# Designing an antibody Fv against peptidyl-prolyl cis-trans isomerase C

The antibody covers a surface of loops and short helical stretches on peptidyl-prolyl cis-trans isomerase C from Pseudomonas alcaligenes. Heavy CDR3 lies across a hydrophobic patch, acidic residues in heavy CDR1 and CDR2 face basic side chains, and the light chain covers a neighbouring loop and the N-terminus. All structures and binding outcomes here are computed predictions rather than measurements.

Target sequence: MPKAMARHILVKTEAEAAALKKRIAAGEAFDVLAKKYSTCPSGKKGGDLGEVRPGQMVRAVDQVIFKKPLREVHGPVKTQFGYHLIQVFYRE

Starting antibody: VH: EVQLVESGGGLVQPGRSLTLSCGASGFTFDDYEMHWVRQAPGKGLEWVSGIADDGDDTGYADSVKGRFIISRDNAKNSLYLHMRSLTAEDTALYYCAKLEMDLFIMAPFFGYWGQGTLVTVSS VL: QSVLTQPPSVSAAPGQKVAISCSGSTSNIGGYYVSWYQQFPGTAPKLLLYDNNKRPSGIPDRFSGSKSGTSATLGITGLQTGDEAVYFCSTYDYNLDGYLFGGGTKLTVL

Predicted complex (target, then binder):
Amino acid sequence: MPKAMARHILVKTEAEAAALKKRIAAGEAFDVLAKKYSTCPSGKKGGDLGEVRPGQMVRAVDQVIFKKPLREVHGPVKTQFGYHLIQVFYRE
Amino acid sequence: EVQLVESGGGLVQPGRSLTLSCGASGFTFDDYEMHWVRQAPGKGLEWVSGIADDGDDTGYADSVKGRFIISRDNAKNSLYLHMRSLTAEDTALYYCAKLEMDLFIMAPFFGYWGQGTLVTVSS
Amino acid sequence: QSVLTQPPSVSAAPGQKVAISCSGSTSNIGGYYVSWYQQFPGTAPKLLLYDNNKRPSGIPDRFSGSKSGTSATLGITGLQTGDEAVYFCSTYDYNLDGYLFGGGTKLTVL
Repeated sequence: MPKAMARHILVKTEAEAAALKKRIAAGEAFDVLAKKYSTCPSGKKGGDLGEVRPGQMVRAVDQVIFKKPLREVHGPVKTQFGYHLIQVFYRE
Repeated sequence: EVQLVESGGGLVQPGRSLTLSCGASGFTFDDYEMHWVRQAPGKGLEWVSGIADDGDDTGYADSVKGRFIISRDNAKNSLYLHMRSLTAEDTALYYCAKLEMDLFIMAPFFGYWGQGTLVTVSS
Repeated sequence: QSVLTQPPSVSAAPGQKVAISCSGSTSNIGGYYVSWYQQFPGTAPKLLLYDNNKRPSGIPDRFSGSKSGTSATLGITGLQTGDEAVYFCSTYDYNLDGYLFGGGTKLTVL
């Protein structure tokens, strides 16, 4: 069964996610921004999702984690909780 | 109040096609992944297909791959199942189901179900 | 048909308890969270438990769940005649890239 290592930042609006994405591209640390702004409990751990298996999450997030290029910050990705920025470090 | 209302079922001959619809209200439809689940008369539940909130990713049970196409129109708050090459094994009550996710562990489950629309495939 | 195995029926007297098993494999129950659904005759399924053992609002704590290895269990205590229904387990299956359901267990309260 394949697995990936990923992290994310969850915020309420698309505009907030887009702004954070630009700040990360400008050199601000993803994990610091996750701790400060993410509304997901994983934000306390820098947005770390740990090890993820295919199908563990909804398809909108799953397709990013298992199909999009590694190390790039993807998003905003919409879910019922708001907008995610997702970064994948490793994928089997 | 979350409501999911399926329609488009009926009696069809084997080999024919049918399109099911599910109208959604009481929630922001384009925030949620949606699924079809069916139940043959007197039998259990069988997952049929699922589609991501933006429609960009889909999945199908092996029994329907190549014959069924799931789609959605977020502007109309509607989910569809386009069924072709129907056989008697497709006879079932077809439910529209809303996939929800627990924020804490980010694991999904079927939070709400419609009442179903009956498809009967018979000569 | 279904790859998640449940007993076809269970029964017990009012006030007693039952356990309903759900057996799968490493590609489904062994790796993923289990949810349970309650279906009364002539009605749609309704969410009963999610995340293996969590109750949505309105489900009393006499309904409980557990998971061990590739099996899950629904426990019901203090049985009432209103609990008579069919109970289904469900989880994601990696090989299907989709969901599986159990065959359903009909609970009779005698």

Numbering runs sequentially along each chain. Antibody residues are labelled heavy or light, and all others belong to the target. Each mutant is compared with the parent sequence, the best design at that point.

## 1. Heavy p.Asp31Glu and p.Glu100Arg

Heavy Asp31 forms a salt bridge with Lys78 and a backbone hydrogen bond with Gln80, which heavy Glu100 grazes. Predicted affinity falls sharply. The mutant cannot be placed reliably on the target, so contacts offer no explanation, although a new arginine may be unwelcome near this basic surface.

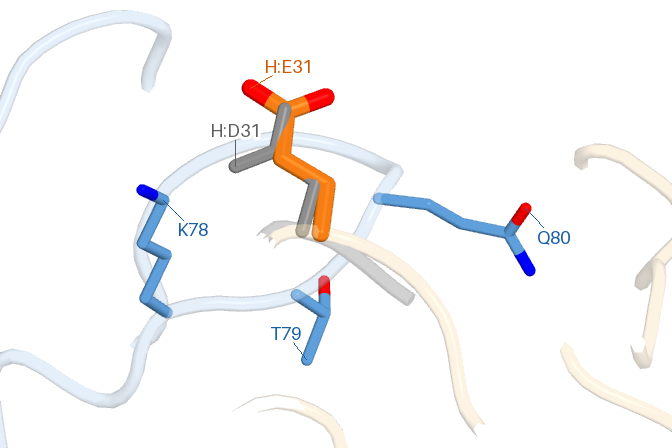
Heavy p.Asp31Glu beside Lys78, Thr79 and Gln80, with the old side chain gray, the new one orange and target residues blue. Here and below, any dashes link polar atoms that lie close in one sampled model; the discussion ignores those that don't recur across predictions.

## 2. Heavy p.Asp31Ile and p.Ile51Val, light p.Thr26Ser

Heavy Asp31 pairs with Lys78, while heavy Ile51 and light Thr26 only brush Arg59 and Met1, respectively. The result is a large predicted loss. Heavy Ile31 keeps the backbone bond to Gln80 but trades the salt bridge for packing. A branched hydrophobic residue may suit this polar edge poorly, though its effect is not isolated.

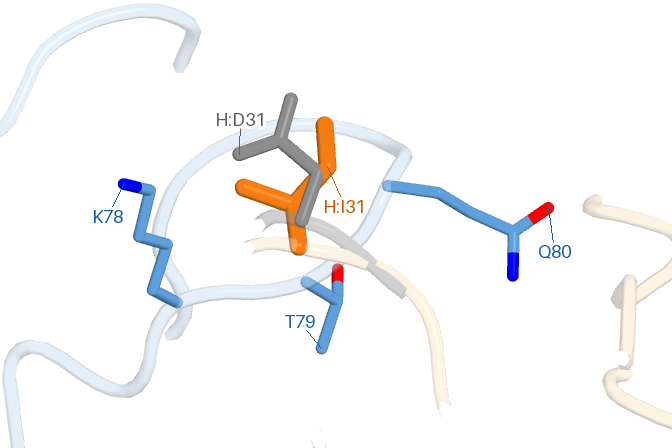
Heavy p.Asp31Ile with Lys78, Thr79 and Gln80.

## 3. Heavy p.Asp57Trp, light p.Tyr92Ile

Heavy Asp57 makes salt bridges to Arg59 and Lys67, and light Tyr92 rests against Pro54 and Gly55. Predicted binding is greatly reduced. The tryptophan lies against Arg59 but cannot balance its charge, and the isoleucine meets Gln56 instead. Lost charge pairing and altered loop packing may both contribute.

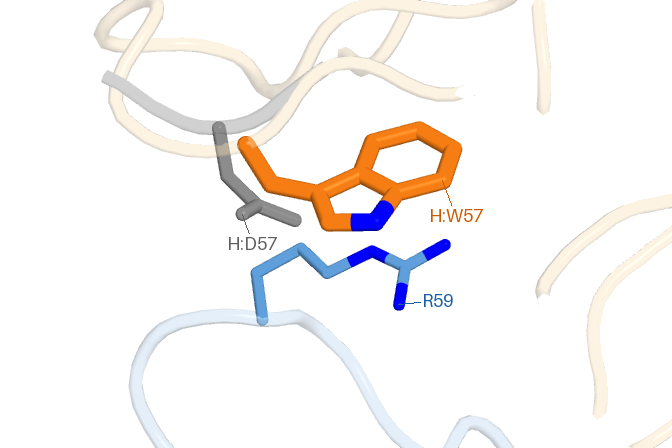
Heavy p.Asp57Trp beside Arg59, with the parent antibody overlaid on the mutant's pose.

## 4. Heavy p.Asp31Ser and p.Asp57Glu

Both aspartates form salt bridges, heavy Asp31 with Lys78 and heavy Asp57 with Arg59 and Lys67. Predicted affinity rises, and this mutant becomes the parent sequence. Heavy Ser31 retains the backbone bond to Gln80, while heavy Glu57 keeps Lys67, releases Arg59 and reaches Gln63. The salt bridge from heavy position 31 thus appears dispensable, but either change could account for the gain.

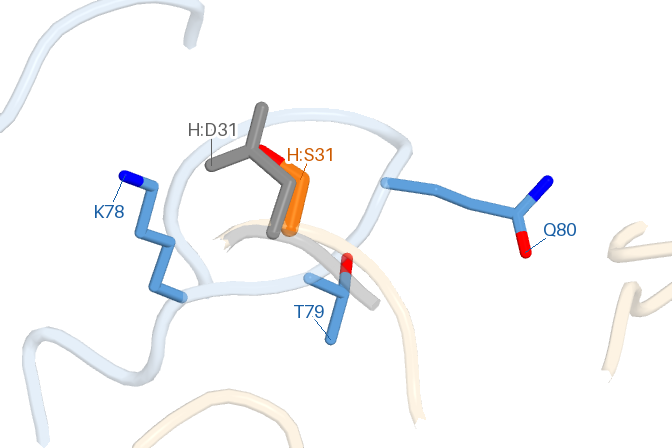
Heavy p.Asp31Ser with Lys78, Thr79 and Gln80.

## 5. Heavy p.Asp30Ser and p.Leu99Asn, light p.Tyr92Val

Heavy Asp30 pairs with Lys78, heavy Leu99 skims Val58 and Gln80, and light Tyr92 covers Pro54 and Gly55. Together the changes are expected to reduce affinity severely. No dependable binding arrangement emerges. Possibly the leucine and tyrosine support the antibody's loops in ways their replacements cannot.

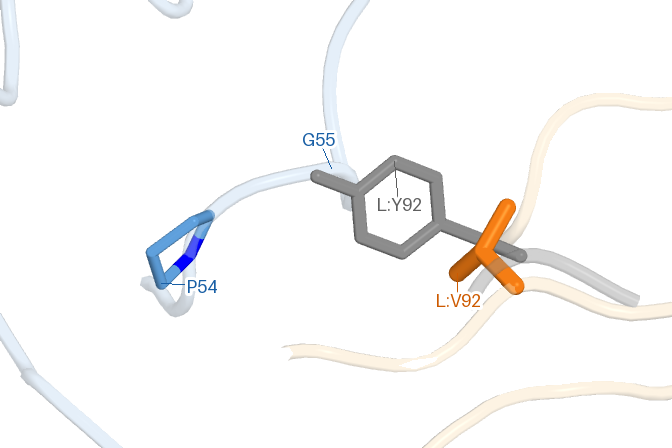
Light p.Tyr92Val near Pro54 and Gly55, overlaid on the parent's pose.

## 6. Heavy p.Asp30Phe and p.Leu103Ile

Heavy Asp30 offsets the charge of Lys78, and heavy Leu103 sits against Cys40 and Phe81. Predicted affinity is much lower. The phenylalanine lies along Lys78, which gains a hydrogen bond from heavy Ser31, and the isoleucine touches Cys40, Pro41 and Phe81. A salt bridge disappears, but the contacts do not readily explain so large a loss.

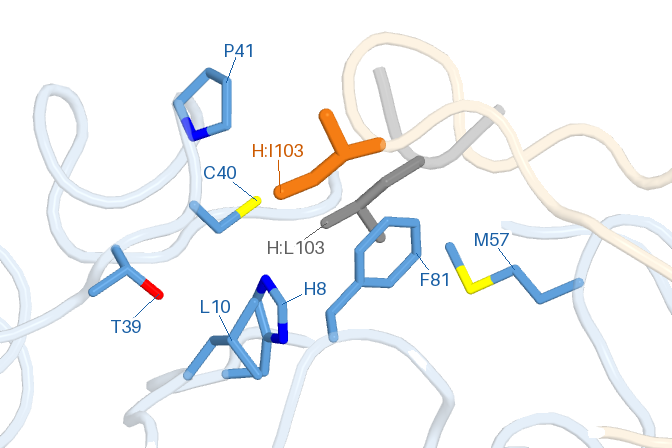
Heavy p.Leu103Ile in the patch around Cys40, Pro41, Met57 and Phe81.

## 7. Heavy p.Leu99Tyr, light p.Asp97Asn

Heavy Leu99 lightly touches Val58 and Gln80, while light Asp97 holds Arg59 through a salt bridge and a backbone hydrogen bond. Predicted affinity falls steeply. The tyrosine meets Val58, but the asparagine scarcely reaches Arg59, and nearby contacts with Cys40, Arg53 and Pro54 are lost. Removing a partner of Arg59 is a plausible cause, as is crowding by the larger ring.

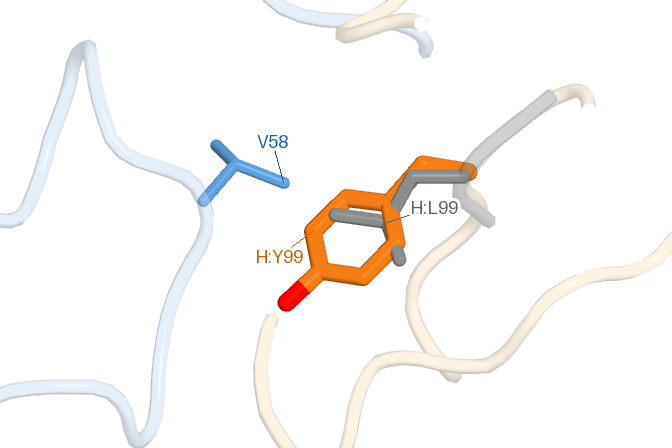
Heavy p.Leu99Tyr beside Val58.

## 8. Heavy p.Ser31Trp, p.Glu33Tyr and p.Asp53Glu

Heavy Ser31 bonds to the Gln80 backbone, heavy Glu33 engages both the charge and the backbone of Arg59, and heavy Asp53 grazes Ala60, Lys78 and Thr79. A large predicted loss follows. The mutant's placement is uncertain, but added aromatic bulk and the removal of an acid beside Arg59 could each be responsible.

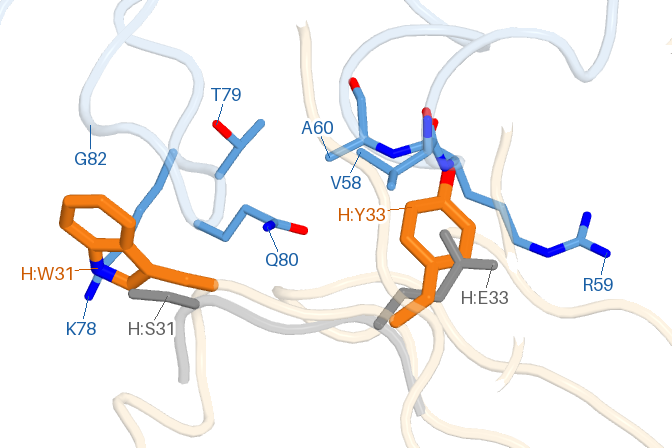
Heavy p.Ser31Trp and p.Glu33Tyr near Arg59, Lys78 and Gln80, overlaid on the parent's pose.

## 9. Heavy p.Glu57Lys, light p.Tyr94Ser

Heavy Glu57 contacts Gln63 and pairs with Lys67, while light Tyr94 spans Met1, Pro2 and Pro54. Predicted binding is strongly reduced. The lysine finds a salt bridge to Asp62 but sits against the like-charged Arg59, and the serine hardly touches Met1. Repulsion and lost aromatic packing probably outweigh the new pairing.

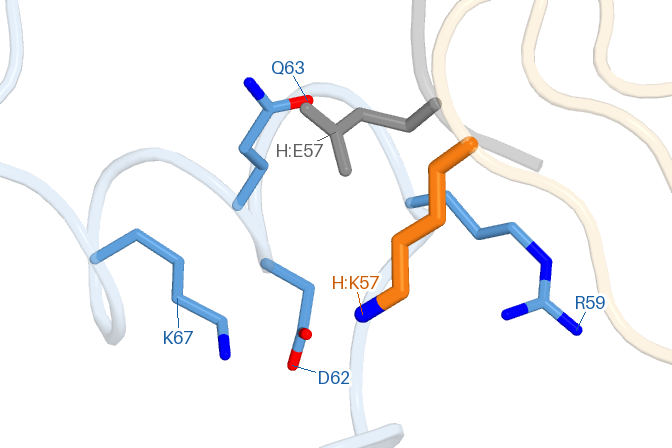
Heavy p.Glu57Lys among Arg59, Asp62, Gln63 and Lys67.

## 10. Heavy p.Leu99Glu, light p.Tyr94Asp

Heavy Leu99 borders Val58 and Gln80, and light Tyr94 lies over Met1, Pro2 and Pro54. Predicted affinity is far lower, and no reliable complex is obtained. Both changes put charge near nonpolar side chains, where the cost of shedding water may go unrepaid.

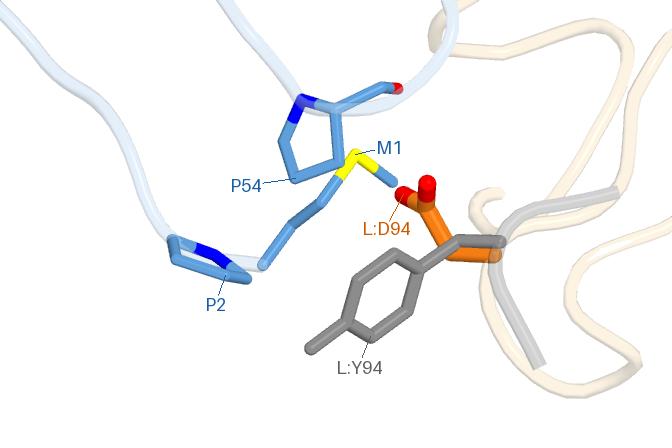
Light p.Tyr94Asp near Met1, Pro2 and Pro54, overlaid on the parent's pose.

## 11. Heavy p.Ala52Asp, p.Ile105Thr and p.Pro108Val

Heavy Ala52 touches Ala60, heavy Ile105 has no consistent target partner, and heavy Pro108 rests on Gln56. The combination is expected to enhance affinity and is carried forward. Heavy Val108 fits against Met57 and Val58, heavy Asp52 approaches Arg59, and heavy Thr105 brushes Gln56. Better hydrophobic packing and an acid near Arg59 may both help, even though heavy Glu57 loses its bridge to Lys67.

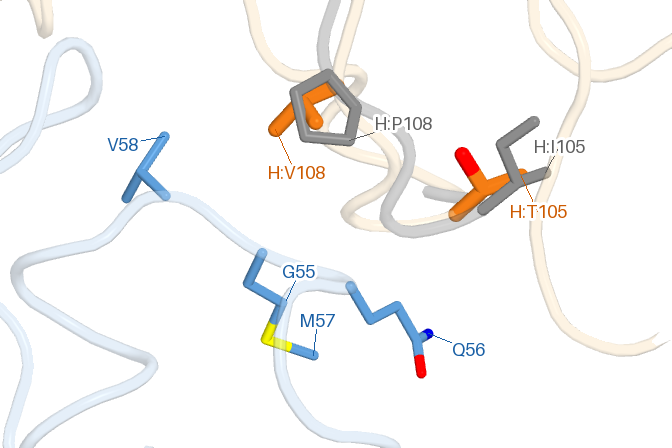
Heavy p.Pro108Val and p.Ile105Thr along Gly55, Gln56, Met57 and Val58.

## 12. Light p.Gly31Asp and p.Tyr32Leu

Light Gly31 skims Met1 and Arg53. Light Tyr32 contacts Met1, Arg53, Pro54 and Gln56 and hydrogen-bonds to the Pro54 backbone. Predicted binding is essentially unchanged, so the parent sequence stays. The leucine keeps only Arg53 and Gln56, but the aspartate meets Arg53 and light Tyr33 gains a bond to the Gln56 backbone, which may compensate.

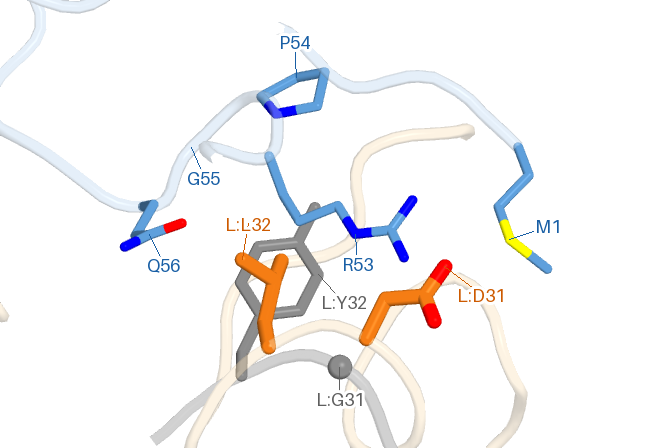
Light p.Tyr32Leu and p.Gly31Asp with Met1, Arg53, Pro54 and Gln56.

## 13. Heavy p.Asp53Asn and p.Glu57Asp

Heavy Asp53 makes marginal contact with Ala60 and Lys78, and heavy Glu57 now leans only on Gln63. There is a predicted gain, and both changes enter the parent sequence. Heavy Asn53 hydrogen-bonds to the Lys78 backbone, plausibly because its amide supplies a donor that aspartate lacks. The restored heavy Asp57 pairs with Arg59, which also gains a bond from the heavy Thr58 backbone. Either site could drive the improvement.

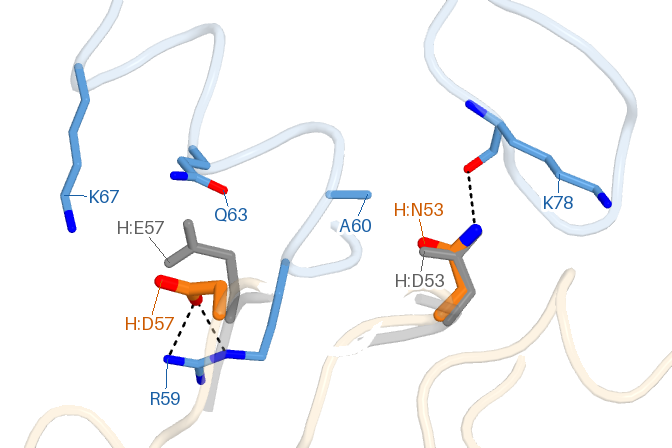
Heavy p.Glu57Asp and p.Asp53Asn with Arg59, Gln63, Lys67 and Lys78.

## 14. Heavy p.Thr58Val and p.Val108Asp, light p.Tyr32Val

Heavy Thr58 bonds to Arg59 through its backbone, heavy Val108 covers Met57 and Val58, and light Tyr32 spreads over Met1 and the Pro54 loop. Predicted affinity falls a long way. Heavy Val58 loses steady contact, heavy Asp108 only grazes the target, and light Val32 reaches just Gly55. Charge beside the hydrophobic patch is one likely cost, alongside lost hydrogen bonds from heavy Glu33 and heavy Asn53.

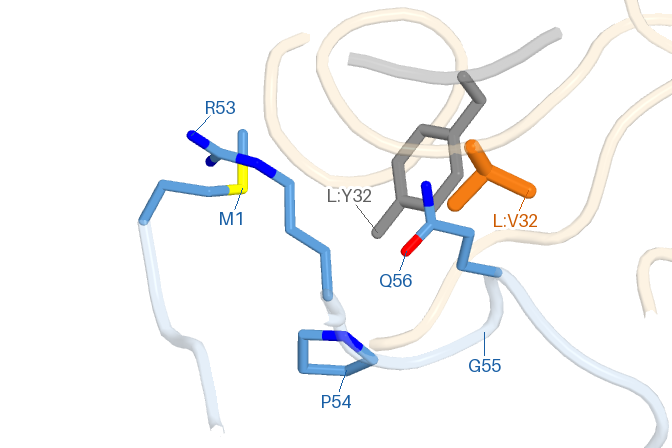
Light p.Tyr32Val with Met1 and the loop from Arg53 to Gln56.

## 15. Heavy p.Ser31Asn, light p.Tyr32Asp

Heavy Ser31 shares a backbone bond with Gln80, and light Tyr32 provides both packing and a hydrogen bond at the Pro54 loop. Predicted affinity is lower. The asparagine preserves its bond and adds packing on Gln80, whereas the aspartate makes only faint contact with the loop. This suggests, without proving, that losing the ring is the greater cost.

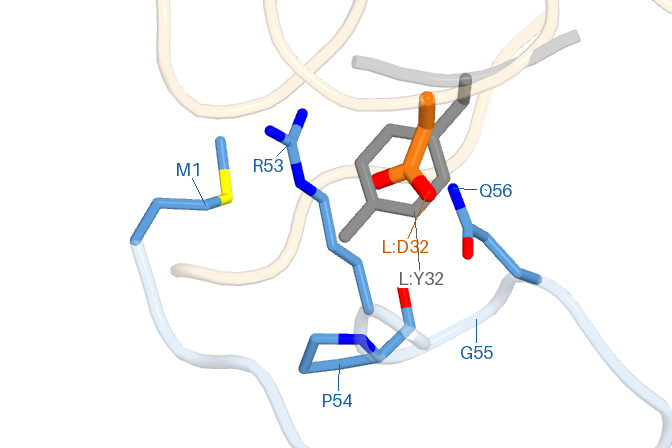
Light p.Tyr32Asp with Met1 and the loop from Arg53 to Gln56.

## 16. Heavy p.Asp30Ser and p.Ser31Asp

Heavy Asp30 pairs with Lys78, and heavy Ser31 bonds to the Gln80 backbone. Predicted binding is about the same, and the parent sequence is retained. The backbone bond survives the swap, but neither new residue forms a salt bridge with Lys78. That bridge seems optional, at least with an acid still nearby.

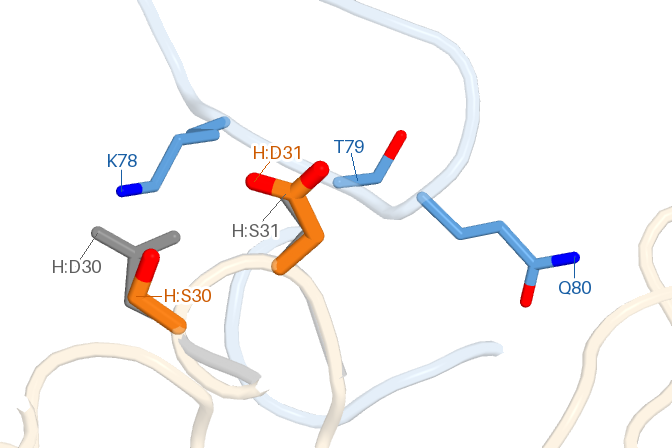
Heavy p.Ser31Asp and p.Asp30Ser with Lys78, Thr79 and Gln80.

## The resulting design and what the target favors

The best design is mutant 13, whose predicted affinity is far higher than that of the starting antibody and whose interface is modelled with confidence. It carries heavy p.Asp31Ser, p.Ala52Asp, p.Asp53Asn, p.Ile105Thr and p.Pro108Val.

Final antibody: VH: EVQLVESGGGLVQPGRSLTLSCGASGFTFDSYEMHWVRQAPGKGLEWVSGIDNDGDDTGYADSVKGRFIISRDNAKNSLYLHMRSLTAEDTALYYCAKLEMDLFTMAVFFGYWGQGTLVTVSS VL: QSVLTQPPSVSAAPGQKVAISCSGSTSNIGGYYVSWYQQFPGTAPKLLLYDNNKRPSGIPDRFSGSKSGTSATLGITGLQTGDEAVYFCSTYDYNLDGYLFGGGTKLTVL

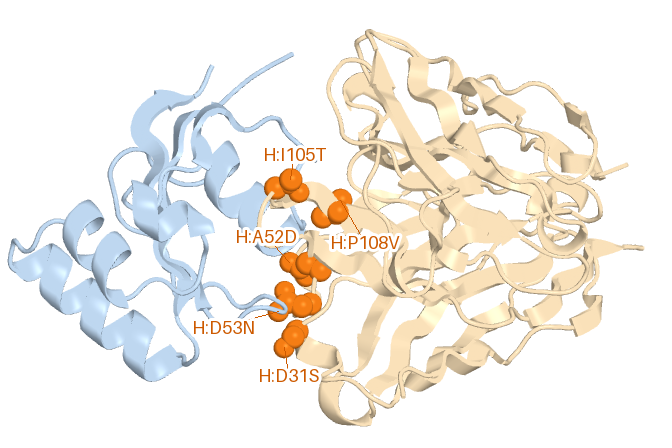
The final complex, with the target pale blue, the antibody pale orange and side chains that differ from the start as orange spheres.

The predictions favor a hydrophobic centre, with heavy Met101, Leu103, Phe104, Met106 and Val108 covering the target's Cys40, Pro41, Met57, Val58 and Phe81. Around Arg59 they favor acids at heavy positions 33, 52 and 57, with light Asp97 left in place. Along the loop from Lys78 to Gln80, they favor bonds to the target's backbone, from a small polar residue at heavy 31 and an amide at heavy 53. Tyrosines at light 32, 92 and 94 cover the N-terminus and the Pro54 loop, although leucine at light 32 is tolerated alongside light Asp31.

Because every mutant combines changes, the warnings are inferences. The predictions argue against removing acids around Arg59, adding bulky hydrophobic residues at heavy 30 or 31, replacing heavy Leu99 despite its slight contact, placing charge at heavy 108, and exchanging the light-chain tyrosines for small or acidic residues.